# Mutating a minibinder against a DUF1330 domain-containing protein

The target is a DUF1330 domain-containing protein from Bacteroidota.

Target sequence: MQEIKFPDITKGQGPVVMLNLIRFKDKKVYFEQYIPAFGQVVKTLGIEGVKVRFVSEVVANIVADEHEQWDEVVLVEYPSAEAFMSIAQSEAYQSIANPLRVAGTAELKLIMTREAGF

Starting binder sequence: QEKRRMADMSKEELREFLREMARIVREKEAEGEKNKNAMRDAYKYMVREFGEKDARVLLAKLFNELN

The two are predicted to dock like this:
């Protein structure tokens, strides 16, 4: 099993917002199976504060690499970077949810952010 | 036939709908493993009633209601 390294996020603490850029392979699997499985994993682990902040449909790429094709952008808040990593690294996520995500998505970019305090 | 639209619901109607869906999901999950697909079933119902686009938004809202 590959060792998963936790990113060093010493500059900030508190909630993180995960950017999901998604190109679907099978929307039915993604929404009918993956999302419910993800919800069950979060519930089973007892992690609170995971919230979908924004769901959108991609209209067009204005500036992007010529190979990029995306269907949806989703912003999901987690209570901390550690909470996100514990879900992603959990046996339940890896064995149950992740195979469904892989079956439902052709491509995913997943980027950790924090709300900026300007 | 013609599907419902989220846009035609008042804020109060949408809130009550999501509360009822969440109650049903929680109840079925509490009944044990024979009902472990409650959220999947809820999504499929919402697709039938509202169509895929609205149902995806409703699913996100239902997820938040449950967590």
């Amino acid at each position: 099993m590959q060792e998963i390294k936790f990113p060093d996020i010493t500059k900030g603490q508190g909630p993180v917002v995960m950017l999901n850029l998604i190109r679907f392979k099978d929307k039915k699997v993604y929404f009918e199976q993956y999302i419910p499985a993800f919800g069950q994993v979060v519930k089973t682990l007892g992690i609170e504060g995971v919230k979908v902040r924004f769901v959108s449909e991609v209209v067009a790429n204005i500036v992007a690499d010529e190979h990029e094709q995306w269907d949806e952008v989703v912003l999901v808040e987690y209570p901390s970077a550690e909470a996100f990593m514990s879900i992603a690294q959990s046996e339940a996520y890896q064995s149950i949810a992740n195979p469904l995500r892989v079956a439902g998505t052709a491509e995913l970019k997943l980027i950790m952010t924090r709300e900026a305090g300007f | 036939q013609e599907k419902r639209r989220m846009a035609d619901m008042s804020k109060e109607e949408l809130r009550e709908f999501l509360r009822e869906m969440a109650r049903i999901v929680r109840e079925k999950e509490a009944e044990g493993e024979k009902n472990k697909n409650a959220m999947r079933d809820a999504y499929k119902y919402m697709v039938r009633e509202f169509g895929e686009k609205d149902a995806r938004v409703l699913l996100a809202k239902l997820f938040n209601e449950l967590n």

All structures and effects on binding described here are computed predictions, not experimental measurements.

## Y43W

The first step, Y43W in helix 2 of the binder, is predicted to diminish binding, so the starting design remains the current lead. Both tyrosine and tryptophan rest against target F31 and E32. With the larger ring in place, binder R40 loses contact with target P36, while binder E52 gains a salt bridge to target K27. The extra bulk may disturb neighboring packing without finding new partners of its own.

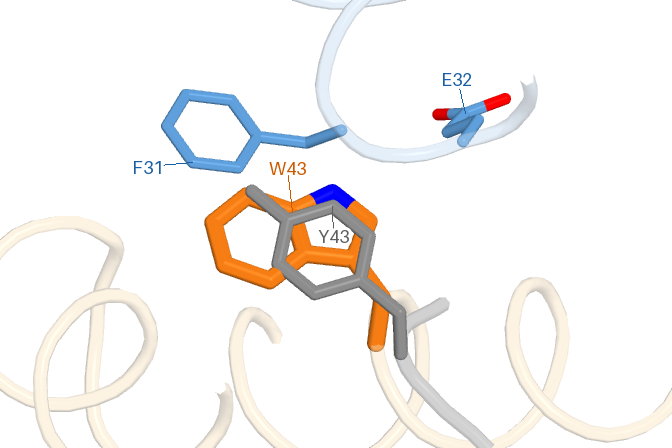
Y43W beside target F31 and E32, with the old side chain in gray, the new one in orange and target residues in blue. Each close-up shows one of several predicted models, with close polar atoms joined by dashes; only those that persist from model to model count as bonds in the text.

## R40N

The calculation disfavors R40N, also in helix 2, and the mutation is dropped. Arginine lies along target E32 and P36, whereas asparagine only grazes them. A likely reason is that the shorter side chain gives up packing and forms no interaction to replace it.

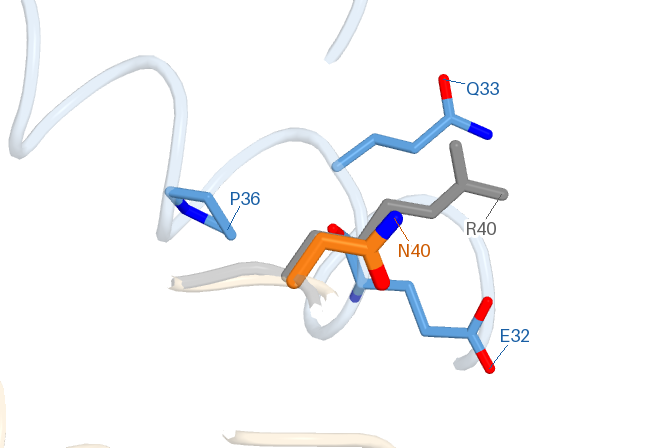
R40N with target E32, Q33 and P36.

## N64I

With N64I in helix 3, the design is predicted to bind far worse than the current lead. The original asparagine sits against K51 and V52 on a target strand and forms a hydrogen bond to the V52 backbone. An isoleucine side chain cannot make that bond, which may explain the loss, but the mutant cannot be placed reliably on the target, so its contacts are unknown.

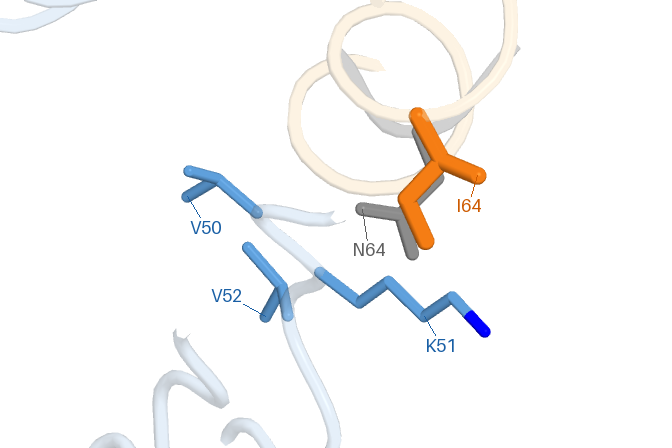
N64I with target V50, K51 and V52.

## N64M

N64M, at the same position, is strongly disfavored, and N64 stays. Again there is no trustworthy model of the bound mutant. Methionine is flexible and unbranched, so the awkward shape of isoleucine is unlikely to be the whole story. Both replacements lack a polar amide, suggesting that the hydrogen bond to target V52 helps anchor the binder.

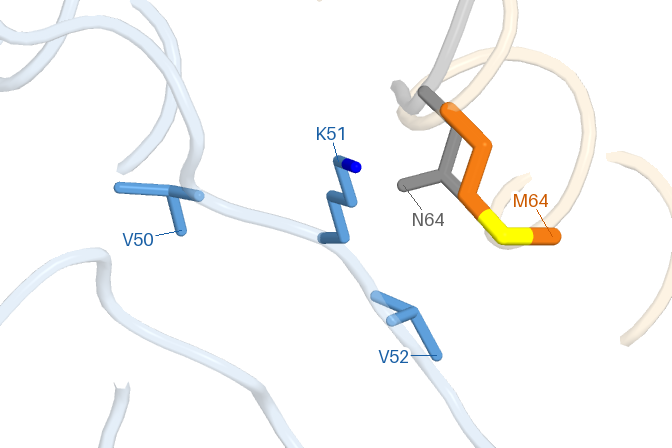
N64M alongside target V50, K51 and V52.

## A60F

A60F in helix 3 is predicted to boost binding, and this variant becomes the current lead. Alanine reaches only target V52, while phenylalanine also meets F31, V55 and V74. Burying these nonpolar side chains under a ring plausibly supplies the gain. Elsewhere, binder E29 settles against target K43, and the salt bridge from binder K53 to target E57 is lost.

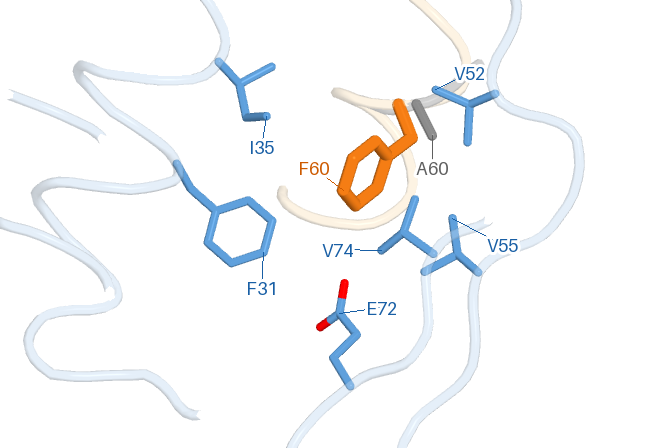
A60F among target F31, I35, V52, V55, E72 and V74.

## M39Q

Made on the lead carrying F60, M39Q in helix 2 is predicted to destabilize the complex and is not kept. Either side chain touches target P36, and binder F63 even gains contact with target V52. Glutamine is similar to methionine in length, but its polar amide is probably a poorer partner for the hydrocarbon ring of proline.

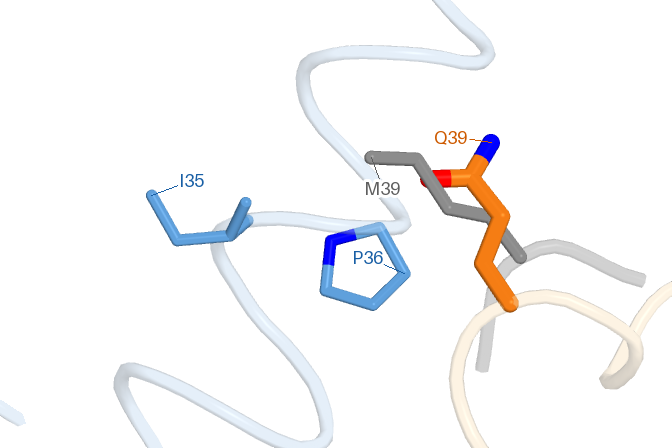
M39Q next to target I35 and P36.

## M39F

The M39F variant is predicted to bind worse, leaving M39 in place. Phenylalanine preserves the contact with target P36, but binder K44 comes away from target E32. Nonpolar character alone therefore seems insufficient. Taken with M39Q, this suggests that the site suits a side chain that is both nonpolar and flexible.

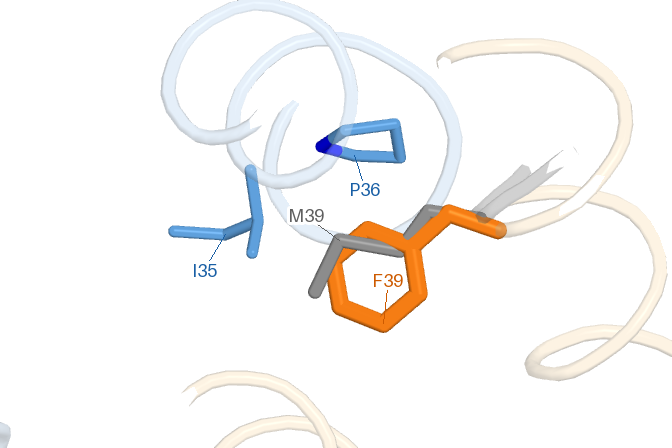
M39F with target I35 and P36.

## N67H

N67H, in the loop at the binder's C-terminus, leaves predicted binding about the same and is not adopted. Asparagine skims target V42, G49, V50 and K51, while histidine lies more closely against G39, V42 and K43. The salt bridge from binder K53 to target E57 also returns. These added contacts bring no clear benefit, perhaps because a chain end is mobile and exposed to water.

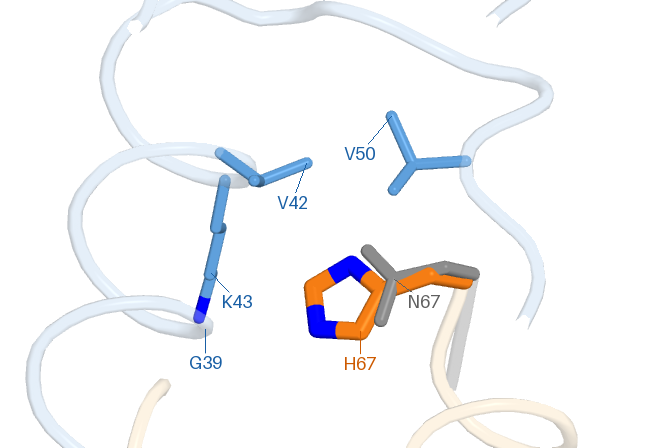
N67H near target G39, V42, K43 and V50.

## F60V

The calculation neither favors nor disfavors F60V in helix 3, so the current lead keeps F60. Valine retains target V52 but gives up F31, V55 and V74. Meanwhile, binder R40 forms a salt bridge with target E32 and binder R56 leans on target K27, which may compensate. Alanine also touched only V52, so the partners of position 60 alone do not explain why valine matches phenylalanine. Its greater nonpolar surface than alanine may help.

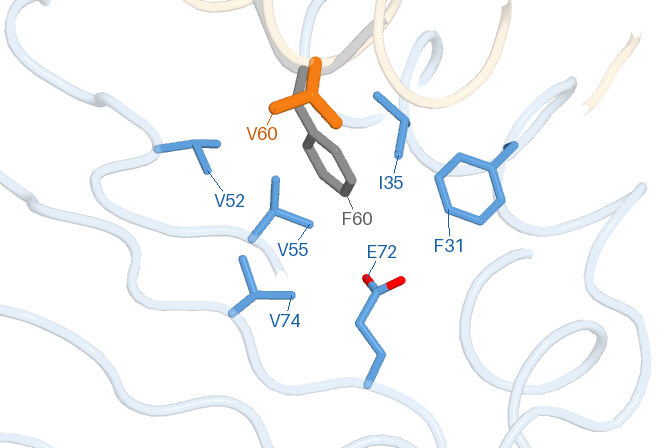
F60V among target F31, I35, V52, V55, E72 and V74.

## K34S

K34S, in the loop before helix 2, is predicted to stabilize the complex and joins A60F in the current lead. Lysine has no persistent contact with the target, and serine only brushes Q40. The larger changes are next door, where binder N35 now meets target Q40 and K43, and binder K36 meets target P36. The benefit thus appears indirect, with a smaller loop residue perhaps letting the start of helix 2 approach the target.

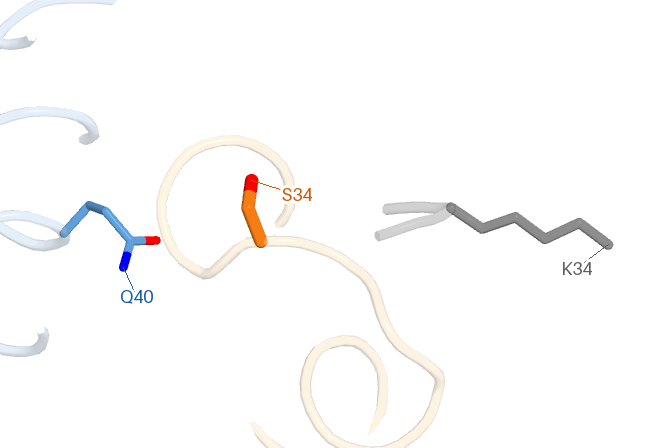
K34S near target Q40, with the old binder superimposed on the new pose.

## K36S

Predicted binding is essentially unchanged by K36S in helix 2, and K36 is retained. Lysine lies against target P36, A37 and Q40, with a backbone hydrogen bond to Q40. Serine keeps all of this except the A37 contact. Binder R40 also loses touch with target E32, and binder N64 loses a backbone hydrogen bond to target K51. Position 36 may be tolerant because its own hydrogen bond does not require a long side chain.

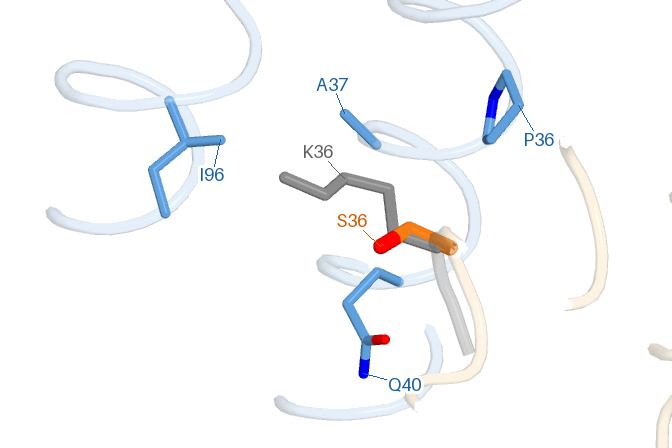
K36S with target P36, A37, Q40 and I96.

## N35T

With N35T at the start of helix 2, the design is predicted to bind better and becomes the current lead. Asparagine contacts target Q40 and K43 and makes a backbone hydrogen bond to Q40, while threonine simply rests against Q40. Binder E29 also loses its packing against target K43, and binder N64 its backbone hydrogen bond to target K51. The contacts do not explain the gain. Threonine often caps the beginning of a helix, so an effect on local shape is possible, although asparagine can do this too.

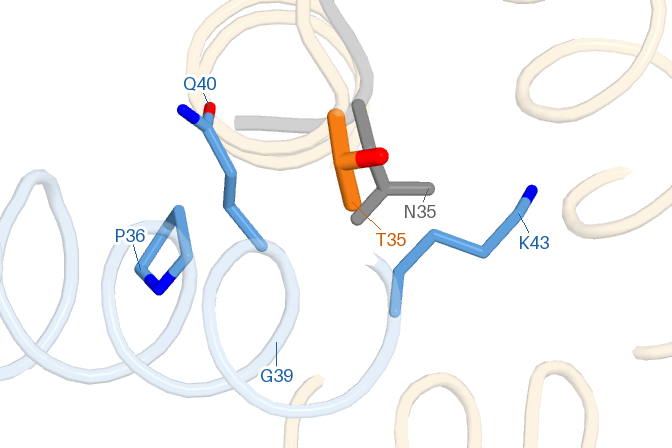
N35T beside target P36, G39, Q40 and K43.

## F60L

F60L in helix 3 is predicted to have little effect on binding, and the current lead stands. Here phenylalanine touches target F31, I35, V52, V55 and V74, of which leucine keeps I35 and V55. Binder F63 loses target V52, but binder R40 gains target P36 and binder N64 recovers its backbone hydrogen bond to target K51. As with valine, a smaller hydrophobic residue seems adequate when its surroundings can adjust.

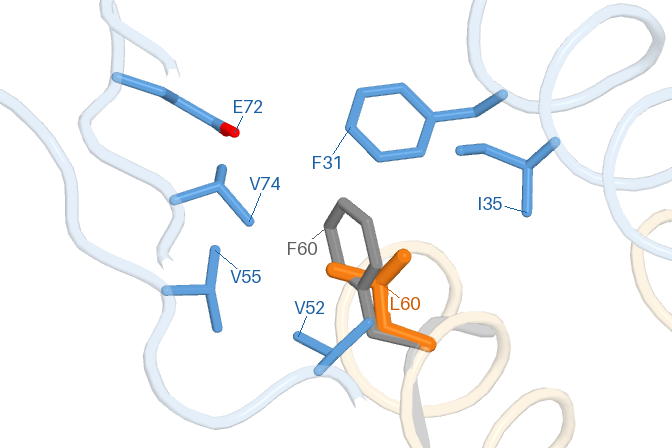
F60L among target F31, I35, V52, V55, E72 and V74.

## L59M

The step to L59M, in helix 3, is neutral in the calculation and is not carried forward. Leucine covers target F31 and I35. Methionine does the same and extends to P36, while binder R56 gains contact with target K27. These similarly sized nonpolar residues probably shield the patch about equally well.

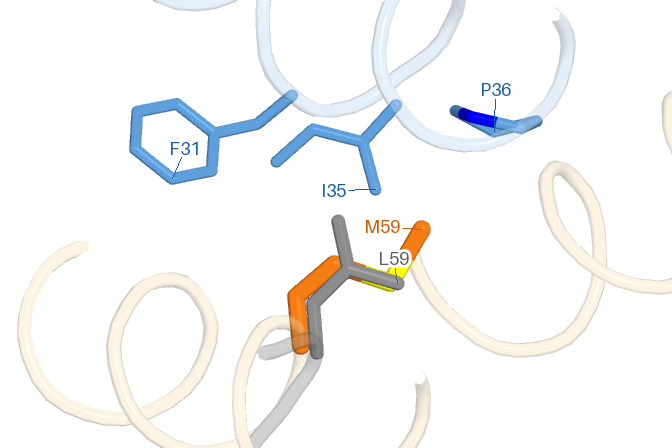
L59M with target F31, I35 and P36.

## Y43A

Y43A in helix 2 is predicted to diminish binding, so tyrosine stays. Alanine still touches target E32 but no longer reaches F31, and binder R40 and K44 both lose contact with target E32. A new hydrogen bond from binder S34 to target Q40 and a contact between binder R40 and target P36 do not make up the difference. With Y43W, this suggests a size preference: large enough to reach F31, yet not so large as to crowd its neighbors.

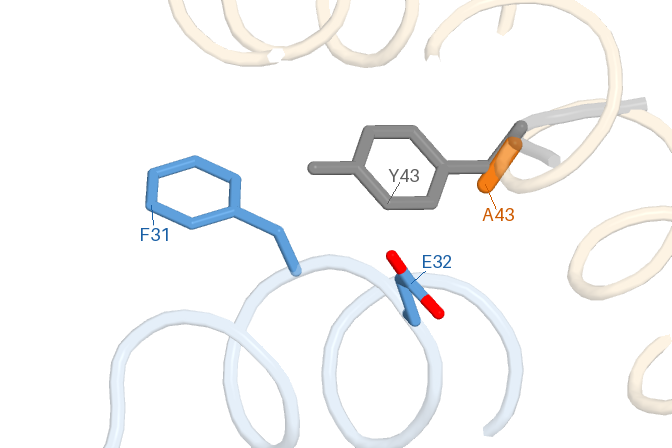
Y43A beside target F31 and E32.

## R40S

The R40S variant, in helix 2, is predicted to bind about as well as the current lead, which is kept. Arginine in this lead rests against target E32. Serine instead forms a hydrogen bond to the E32 backbone and touches target P36, and binder N64 regains its backbone hydrogen bond to target K51. The short-range polar bond may offset the packing lost with arginine.

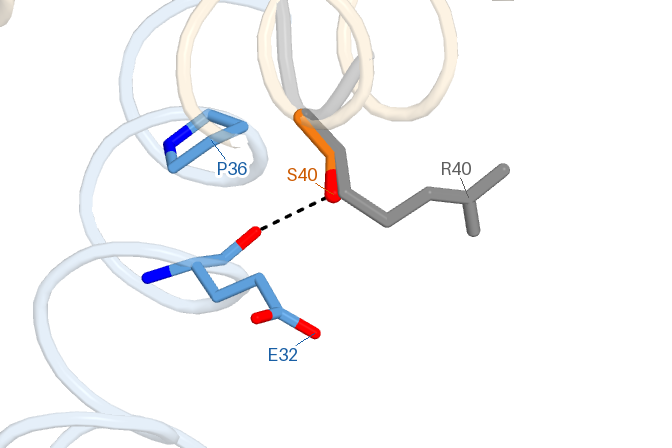
R40S with target E32 and P36.

## R40T

R40T makes no appreciable difference to predicted binding, and R40 remains. Threonine keeps arginine's contact with target E32 and, like serine, bonds to its backbone. The disfavored asparagine made no such bond, which suggests that a well-placed hydroxyl can stand in for the long side chain. R40N was made on the starting design, however, so the comparison is imperfect.

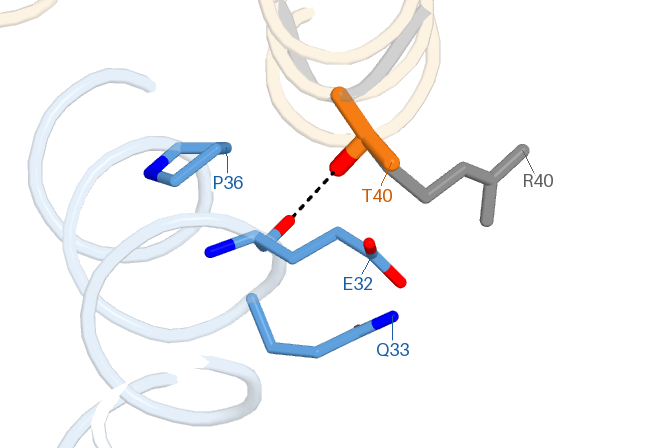
R40T near target E32, Q33 and P36.

## The design with K34S, N35T and A60F

The best design overall carries K34S, N35T and A60F. It is predicted to bind far better than the starting design, and its interface is modelled with confidence.

Final binder sequence: QEKRRMADMSKEELREFLREMARIVREKEAEGESTKNAMRDAYKYMVREFGEKDARVLLFKLFNELN

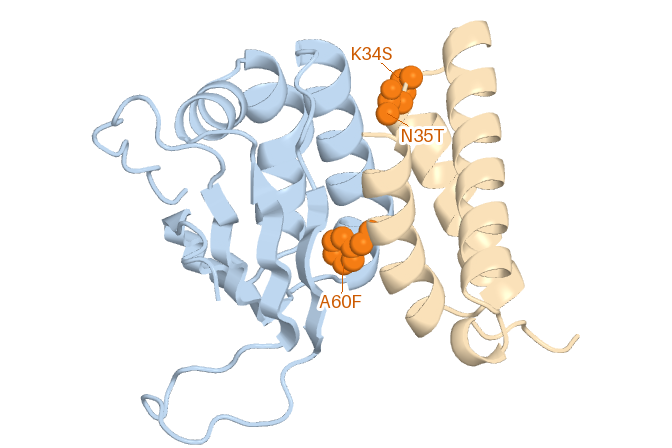
The whole final complex, with the target in pale blue, the binder in pale orange and the side chains changed by K34S, N35T and A60F as orange spheres.

## What this target wants from a binder

The predictions favor a hydrophobic face on binder helix 3. L59 covers target F31 and I35, F60 spans those residues and target V52, V55 and V74, and F63 lies against target F38, G39, V50 and V52. Position 60 prefers phenylalanine to alanine, with valine and leucine doing about as well as phenylalanine, and position 59 accepts leucine or methionine. Beside this face, the calculation strongly favors binder N64, which bonds to the backbone of target V52.

On binder helix 2, the favored residues are a flexible, nonpolar M39 against target P36 and an aromatic Y43 against target F31 and E32. Position 40 accepts arginine or a small hydroxyl-bearing residue. Near target Q40, binder S34 and T35 are favored, possibly for their effect on local shape, while position 36 takes lysine or serine. Salt bridges from binder E29 and K53 to target K43 and E57, respectively, complete the modelled interface, although these positions, like 63, are untested.

The predictions argue most strongly against nonpolar isoleucine or methionine at binder position 64. They also disfavor glutamine or phenylalanine at 39, asparagine at 40, and either tryptophan or alanine at 43.